The starting design was a 116-residue nanobody with no settled way of sitting on its target, a bacterial VapC family toxin from a type II toxin-antitoxin system. All structures and outcomes here were computed, and none was confirmed by experiment.

The target: MRLLLDTHVLLWAAGEPEKLSKTARSLLVDESNVLFFSSASIWEIVIKRGLGRDDFKVDPLRLRKMLVTNGYTEISVTSDHALAVDGLPLLHKDPFDRILLAQARSEGFSLVTSDEQLMKYGEGIISASADTQSGCGT

The starting nanobody: QVQLVESGGGLVQPRGSLRLSCAASGFDLLFAVMSWYRQAPGKEREMVSTIRVRSGETNYSDSVKGRFTISRDNAKNTVYLHMNSLKPEDTAVYYCNAKGLYGEPWGQGTQVTVSS

A model of the two together, with the target as the first chain:
Amino acid sequence: MRLLLDTHVLLWAAGEPEKLSKTARSLLVDESNVLFFSSASIWEIVIKRGLGRDDFKVDPLRLRKMLVTNGYTEISVTSDHALAVDGLPLLHKDPFDRILLAQARSEGFSLVTSDEQLMKYGEGIISASADTQSGCGT
Amino acid sequence: QVQLVESGGGLVQPRGSLRLSCAASGFDLLFAVMSWYRQAPGKEREMVSTIRVRSGETNYSDSVKGRFTISRDNAKNTVYLHMNSLKPEDTAVYYCNAKGLYGEPWGQGTQVTVSS
């Protein structure tokens, strides 16, 4: 599969792997999957780290270097990606999540996300959240 | 808490083989450059092998090329050092190290002794 990882999924994989569901972790460790990250996620980390957000205290330069060194592929935000955001229903307001979803759909990637509200957009979105706390199995 | 635990060391005859393990906890190997180092008595710690876990890119010191192989098991969050054709000069404490966003933790080490 070709997987675009949202910003929190990148941060969790790098530093809080216990927050990844078993399914999400299996997707990330499976070498048959091609993993992507967006320059938009790097930008989000820069902005929110500068604002003092506790969940964004990762050095974005180190993160990007480690991702590339470990075989993750960076995708740039293009005008086509930005224009594709206009086609998304207003179910979610975060501009970073919206551009990530637009990029994933434009490139034919599945988006791996921690955000339940993004699941409302339908197909091609994979939850990264911990399995529902238990054998609710579901 | 990020921790590395080595195991698999022991006493072995020359030309023998051993497999060392380095199990990681508190972080996922996906974002790590994992390394094996060794330190013989009275010598400085030296690099043996490295692996960039996700890409699979490996490097070896000249003294072990062709004899040692670094590998990983991502499902077990573990890195291995397969040591073949062991020599008395390979006798050392072997340490694993991770380089990642959380710093550069070291394991406690495992003793490898190749009898002469």

Residues are numbered sequentially along each chain, without an antibody numbering scheme. Replacements always refer to the nanobody, whose binding loops are CDR1, CDR2 and CDR3. Each mutant was built on the running best and compared with it.

The first mutant, R54G+S55L, removed a positive charge from CDR2 and added a hydrophobic side chain next door. With the pose uncertain, neither original residue had identifiable partners. The predicted change in binding was a decrease. The mutant had no dependable pose either, so contacts could not explain the loss.

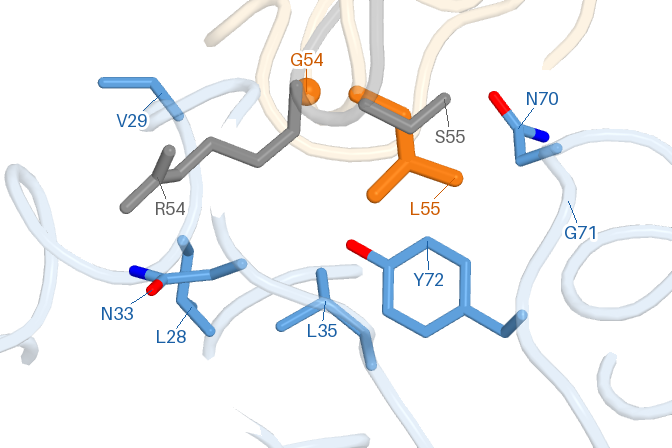
R54G+S55L near target L28, N70 and Y72, with the old binder laid onto the new pose, old side chains in gray, new ones in orange and target residues in blue. Here and below, any dashes link polar atoms that lie close in one sampled model; the text follows the consensus of the predictions, so the two can differ.

G26A+L101D added a methyl group in CDR1 and made a CDR3 leucine acidic, again at positions with no known partners. The binder showed a loss in predicted affinity. Its placement stayed unresolved, and neither replacement could be singled out.

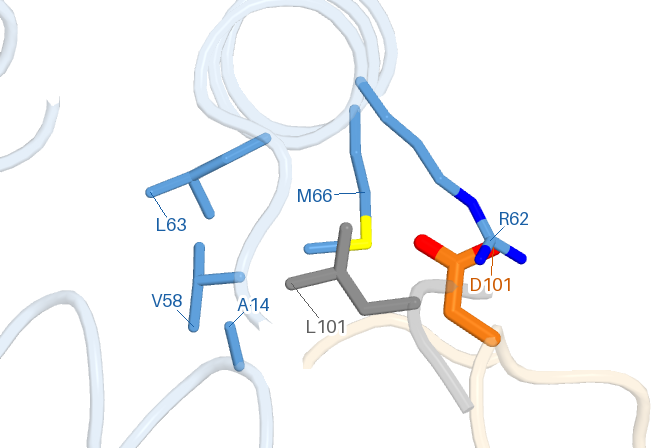
L101D beside target A14, V58, R62, L63 and M66.

L30Y+S55A put an aromatic ring in CDR1 and took a hydroxyl out of CDR2. Modelled binding worsened, with no trustworthy interface to show why.

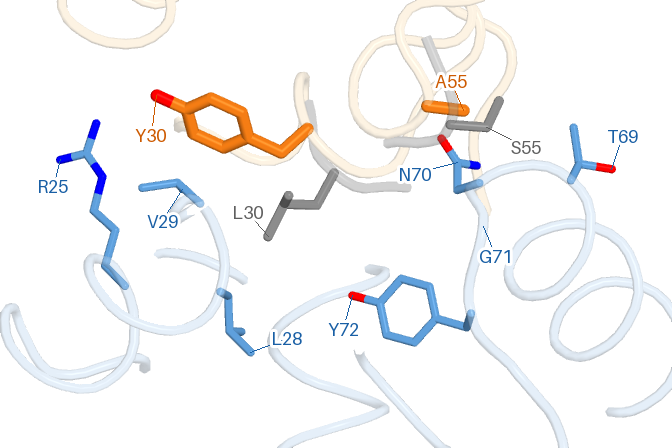
L30Y+S55A with target R25, L28, V29 and T69 through Y72.

L30V+R54H shortened the same CDR1 leucine and traded a CDR2 arginine for histidine. The change was predicted to hurt binding, and the pose remained too uncertain to interpret.

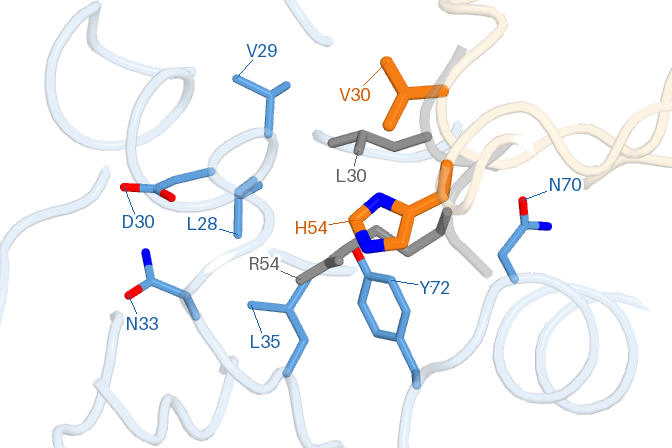
L30V+R54H near target L28, V29, N70 and Y72.

R52I exchanged a long, charged CDR2 side chain for a branched hydrophobic one. Computed binding was essentially unchanged. No clear pose emerged, and the starting design remained the running best.

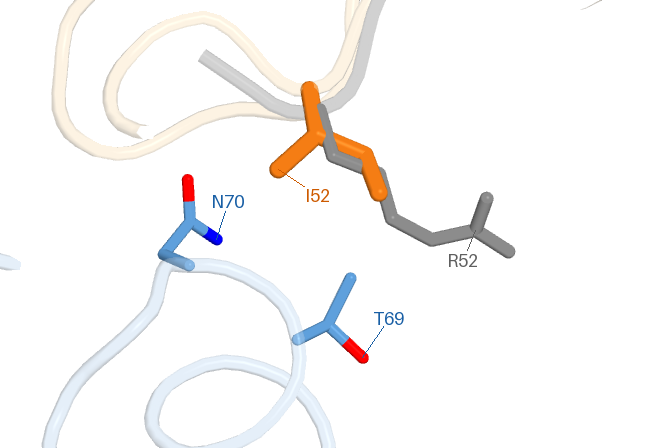
R52I next to target T69 and N70.

L30F+F31S+R54Y shifted a CDR1 phenylalanine back one position, left serine in its place and added a ring to CDR2. The binder was expected to lose affinity relative to the running best. Once more, there were no reliable contacts to account for it.

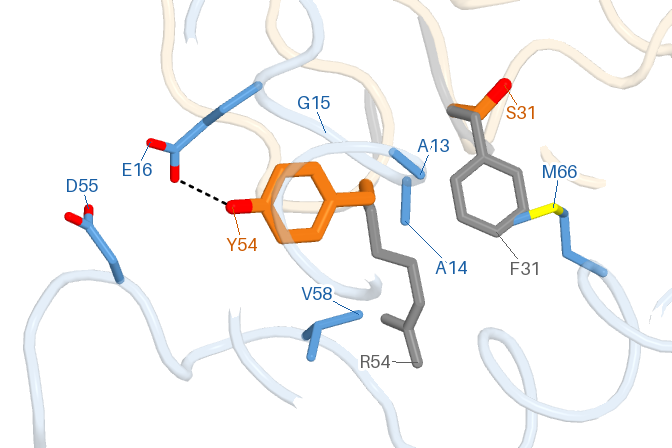
F31S and R54Y near target A13 through E16, V58 and M66, with the old binder laid onto the new pose.

D28G+S55I+E104D altered all three loops, at residues whose partners were unknown. Predicted binding improved, and this mutant became the running best. It also had a readable pose: binder D104 formed a salt bridge with target R62, binder G28 grazed target A13, A14 and P17, and binder I55 brushed target T69, N70 and G71. Dropping the aspartate side chain may have let CDR1 approach the surface, and the charge pair may have anchored CDR3, but their contributions could not be separated.

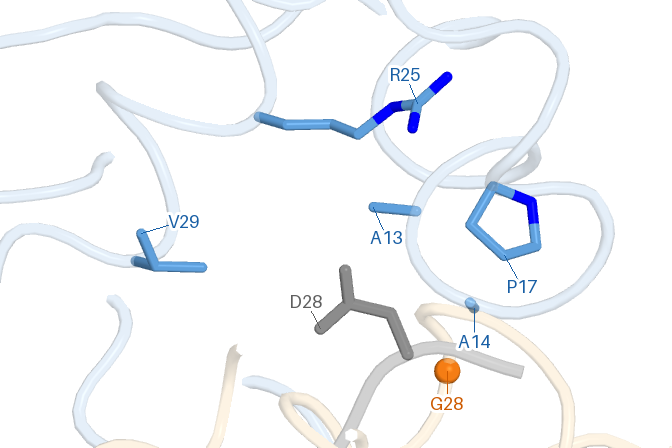
D28G with target A13, A14, P17, R25 and V29.

R52I+R54G removed both CDR2 arginines. Binder R52 had rested against target T69. Binder R54 had hydrogen-bonded to the backbones of target L28, D30 and N33, leaned on target L35, N70 and Y72, and bonded to N70 through its own backbone. The change helped modelled binding greatly, and both replacements were carried forward.

The new I52 lay against target T69 and N70, while G54 kept only the backbone bond to N70. Binder I55 settled onto N70 too. Binder L101 gained packing with target V58 and R62, but lost M66 and a backbone bond to R62. A long contact list evidently did not make the arginine indispensable, perhaps because confining a flexible, charged side chain is costly. R52I alone had made little difference, but in another background, so the credit could not go to R54G alone.

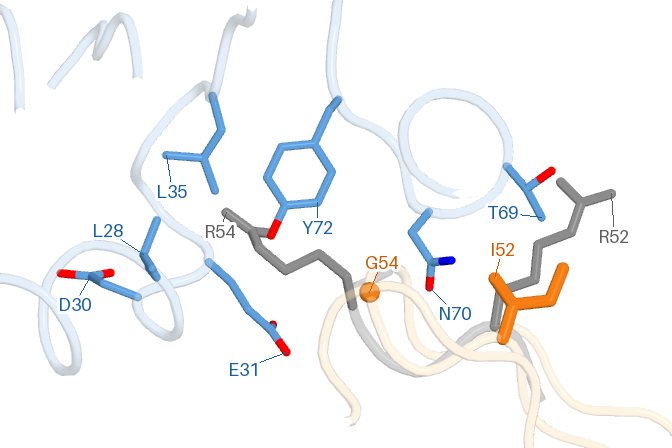
R52I+R54G with target L28, D30, L35, T69, N70 and Y72.

L30M+F31L changed two hydrophobic CDR1 residues. Binder L30 had touched target L28, while binder F31 had sat among target L10, A13, A14, L63, L67 and Y72, with a backbone bond to N70. The prediction was an increase in binding, making this the new running best.

Binder M30 spread across target A13, P17, L20 and L28. The smaller L31 met target A13, A14, N70 and Y72 and kept the backbone bond. Binder G28 moved its backbone hydrogen bond from target A14 to G15, and binder L101 picked up target G15 and M66. Two links disappeared, from binder V53 to target N70 and from binder R72 to target E31. A flexible methionine beside a compact leucine probably let the loop seat more comfortably on this largely nonpolar patch.

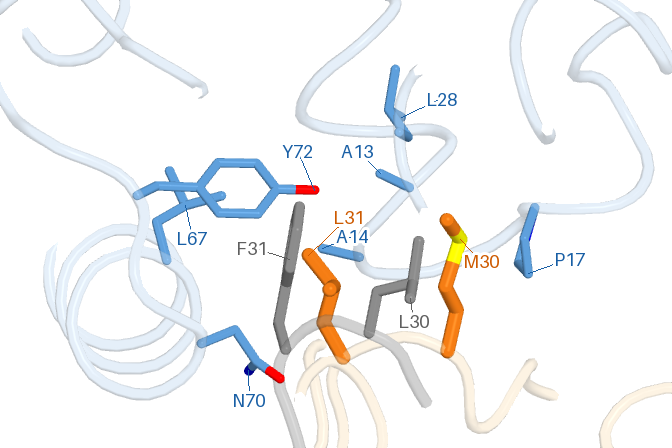
L30M+F31L among target A13, A14, P17, L28, L67, N70 and Y72.

M30K+G100L put a charge in place of that methionine and enlarged a CDR3 glycine whose backbone bonded to target R62. Predicted affinity fell below that of the running best. Binder K30 touched only target V29, while L100 preserved the bond to R62. Binder L31 gained target M66 and L67, its bond to N70 passed to binder A32, and binder G28 and L101 both lost target G15. Lysine likely suited the nonpolar patch poorly, though the added bulk in CDR3 may also have mattered.

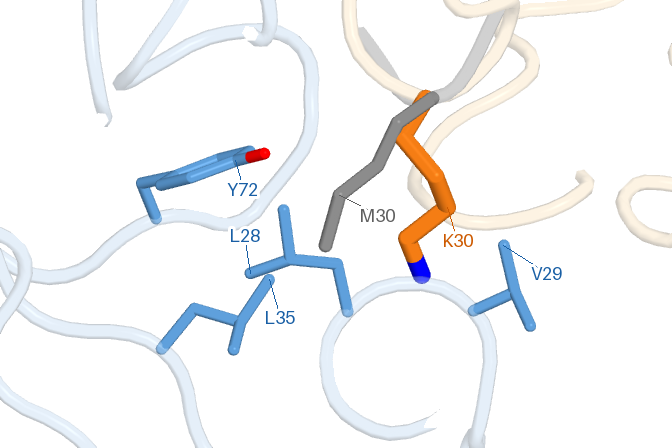
M30K near target L28, V29, L35 and Y72, with the old binder laid onto the new pose.

L29I moved the branch point of a CDR1 side chain that had no consistent contact with the target. Computed binding improved, and the replacement was kept. Isoleucine made no lasting contact either, so the interface did not explain the gain. One possibility is that branching closer to the backbone steadied the loop.

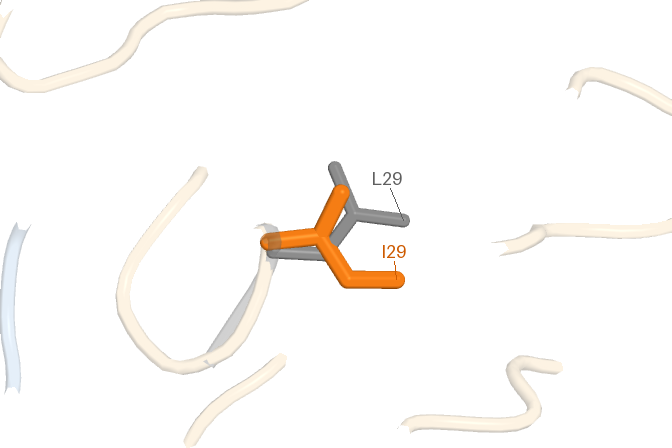
L29I, with no target residue close enough to be drawn.

L31F+L101Y replaced two leucines with aromatics. Binder L31 had touched target A13, A14, N70 and Y72, and binder L101 had nestled among target A14, G15, V58, L63 and M66. The change was predicted to hurt binding badly. F31 reached target L10, L63 and L67 again, while Y101 retained only target A14, V58 and L63. The binder's G28 bond slipped from target G15 back to A14, its M30 lost target P17, and its V53 regained target N70. The rings may have pushed CDR1 toward its earlier seating, although neither was tested alone.

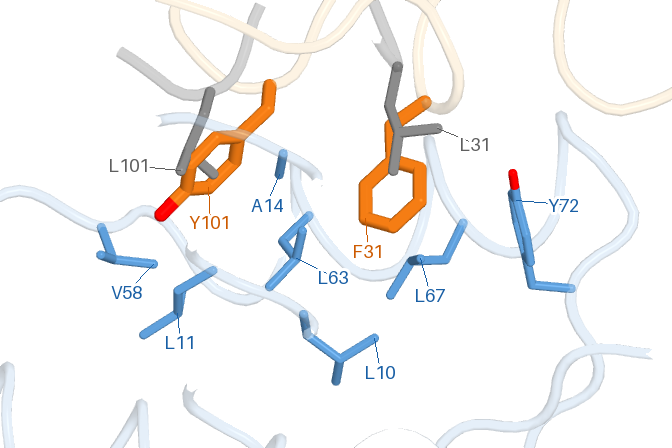
L31F+L101Y among target L10, A14, V58, L63, L67 and Y72.

L31H changed only the leucine facing target A13, A14, N70 and Y72. The computed result was a large decrease in binding. Histidine added hydrogen bonds to target Y72 and the backbone of target A13, and the salt bridge from binder R72 to target E31 returned. However, binder G28 and L101 lost target G15, and binder M30 lost target P17. The new bonds apparently could not pay for placing a rigid, polar ring in a greasy site and disturbing its neighbors.

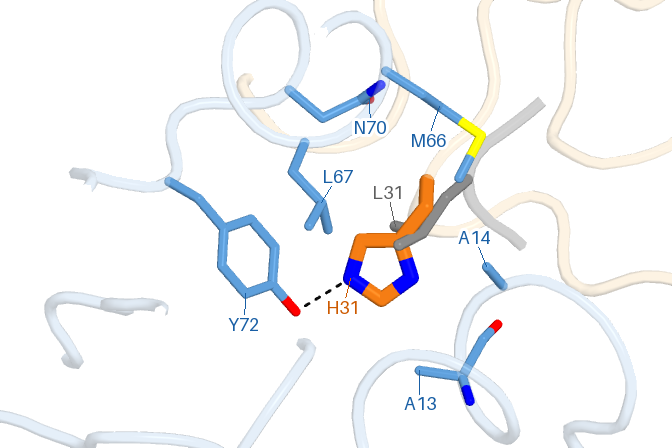
L31H with target A13, A14, M66, L67, N70 and Y72.

M30W+L31Y enlarged that same leucine along with the methionine, which by then lay against target P17, L20 and L28. The binder showed a steep loss in predicted affinity. W30 covered target A13, P17, L20 and V29, and Y31 filled the old phenylalanine site, adding a hydrogen bond to the backbone of target L10. Binder G28 bonded to target A13 and A14 instead of G15, which binder L101 also lost. As with the other rings at position 31, extra bulk seemed to shift the loop's seating.

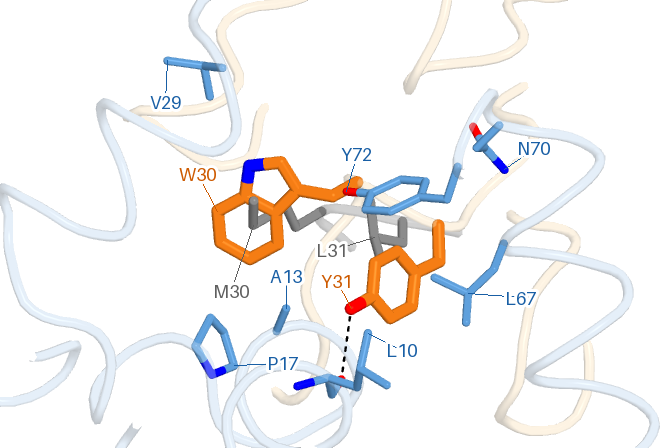
M30W+L31Y among target L10, A13, P17, V29, L67, N70 and Y72.

I55T+E57K made one CDR2 residue more polar and reversed the charge of another. Binder I55 had rested on target N70, while binder E57 had no regular partner. Modelled binding held about level, and the running best stayed as it was. T55 still met target N70 and K57 found no steady contact, suggesting some tolerance at this edge of the interface.

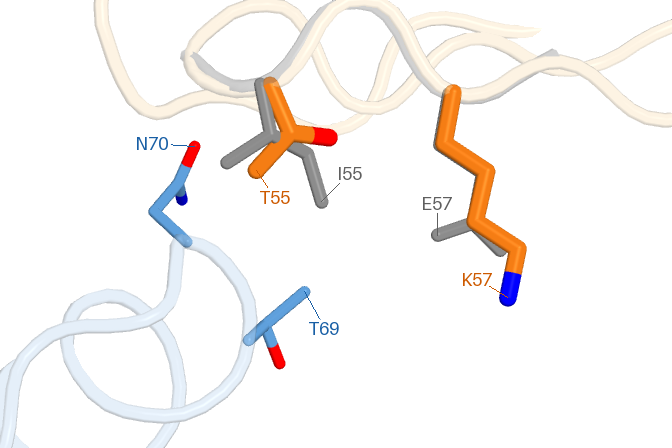
I55T+E57K near target T69 and N70.

The best design overall carried D28G+L29I+L30M+F31L+R52I+R54G+S55I+E104D. It had a confidently modelled interface and was predicted to bind far better than the start.

The final nanobody: QVQLVESGGGLVQPRGSLRLSCAASGFGIMLAVMSWYRQAPGKEREMVSTIIVGIGETNYSDSVKGRFTISRDNAKNTVYLHMNSLKPEDTAVYYCNAKGLYGDPWGQGTQVTVSS

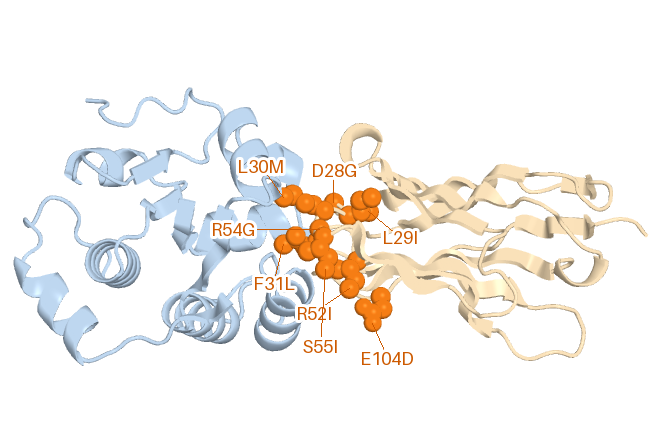
The whole final complex, with the target in pale blue, the binder in pale orange and side chains that differ from the start as orange spheres.

On this mostly helical face of the toxin, the predictions favored medium-sized, nonaromatic hydrophobic side chains supported by backbone hydrogen bonds. In CDR1, that meant glycine at 28 bonding to target G15, methionine at 30 across target P17, L20 and L28, and leucine at 31 against target A13, A14, N70 and Y72, with isoleucine at 29 apparently helping indirectly. In CDR2, they favored isoleucine at 52 and glycine at 54 over a pair of arginines near target T69 and N70, with either isoleucine or threonine at 55. In CDR3, leucine at 101 spanned target A14, G15, V58, L63 and M66, binder Y102 rested on target G15, and the binder's G100 backbone and acidic D104 held target R62.

The predictions disfavored rings at binder position 31, with histidine the one case tested alone. Mutants that included lysine or an aromatic at 30, or aspartate or tyrosine at 101, also fared worse, though always alongside other replacements. Once binder G28 and L101 had engaged target G15, every mutant that broke those contacts lost predicted affinity, whatever it gained elsewhere.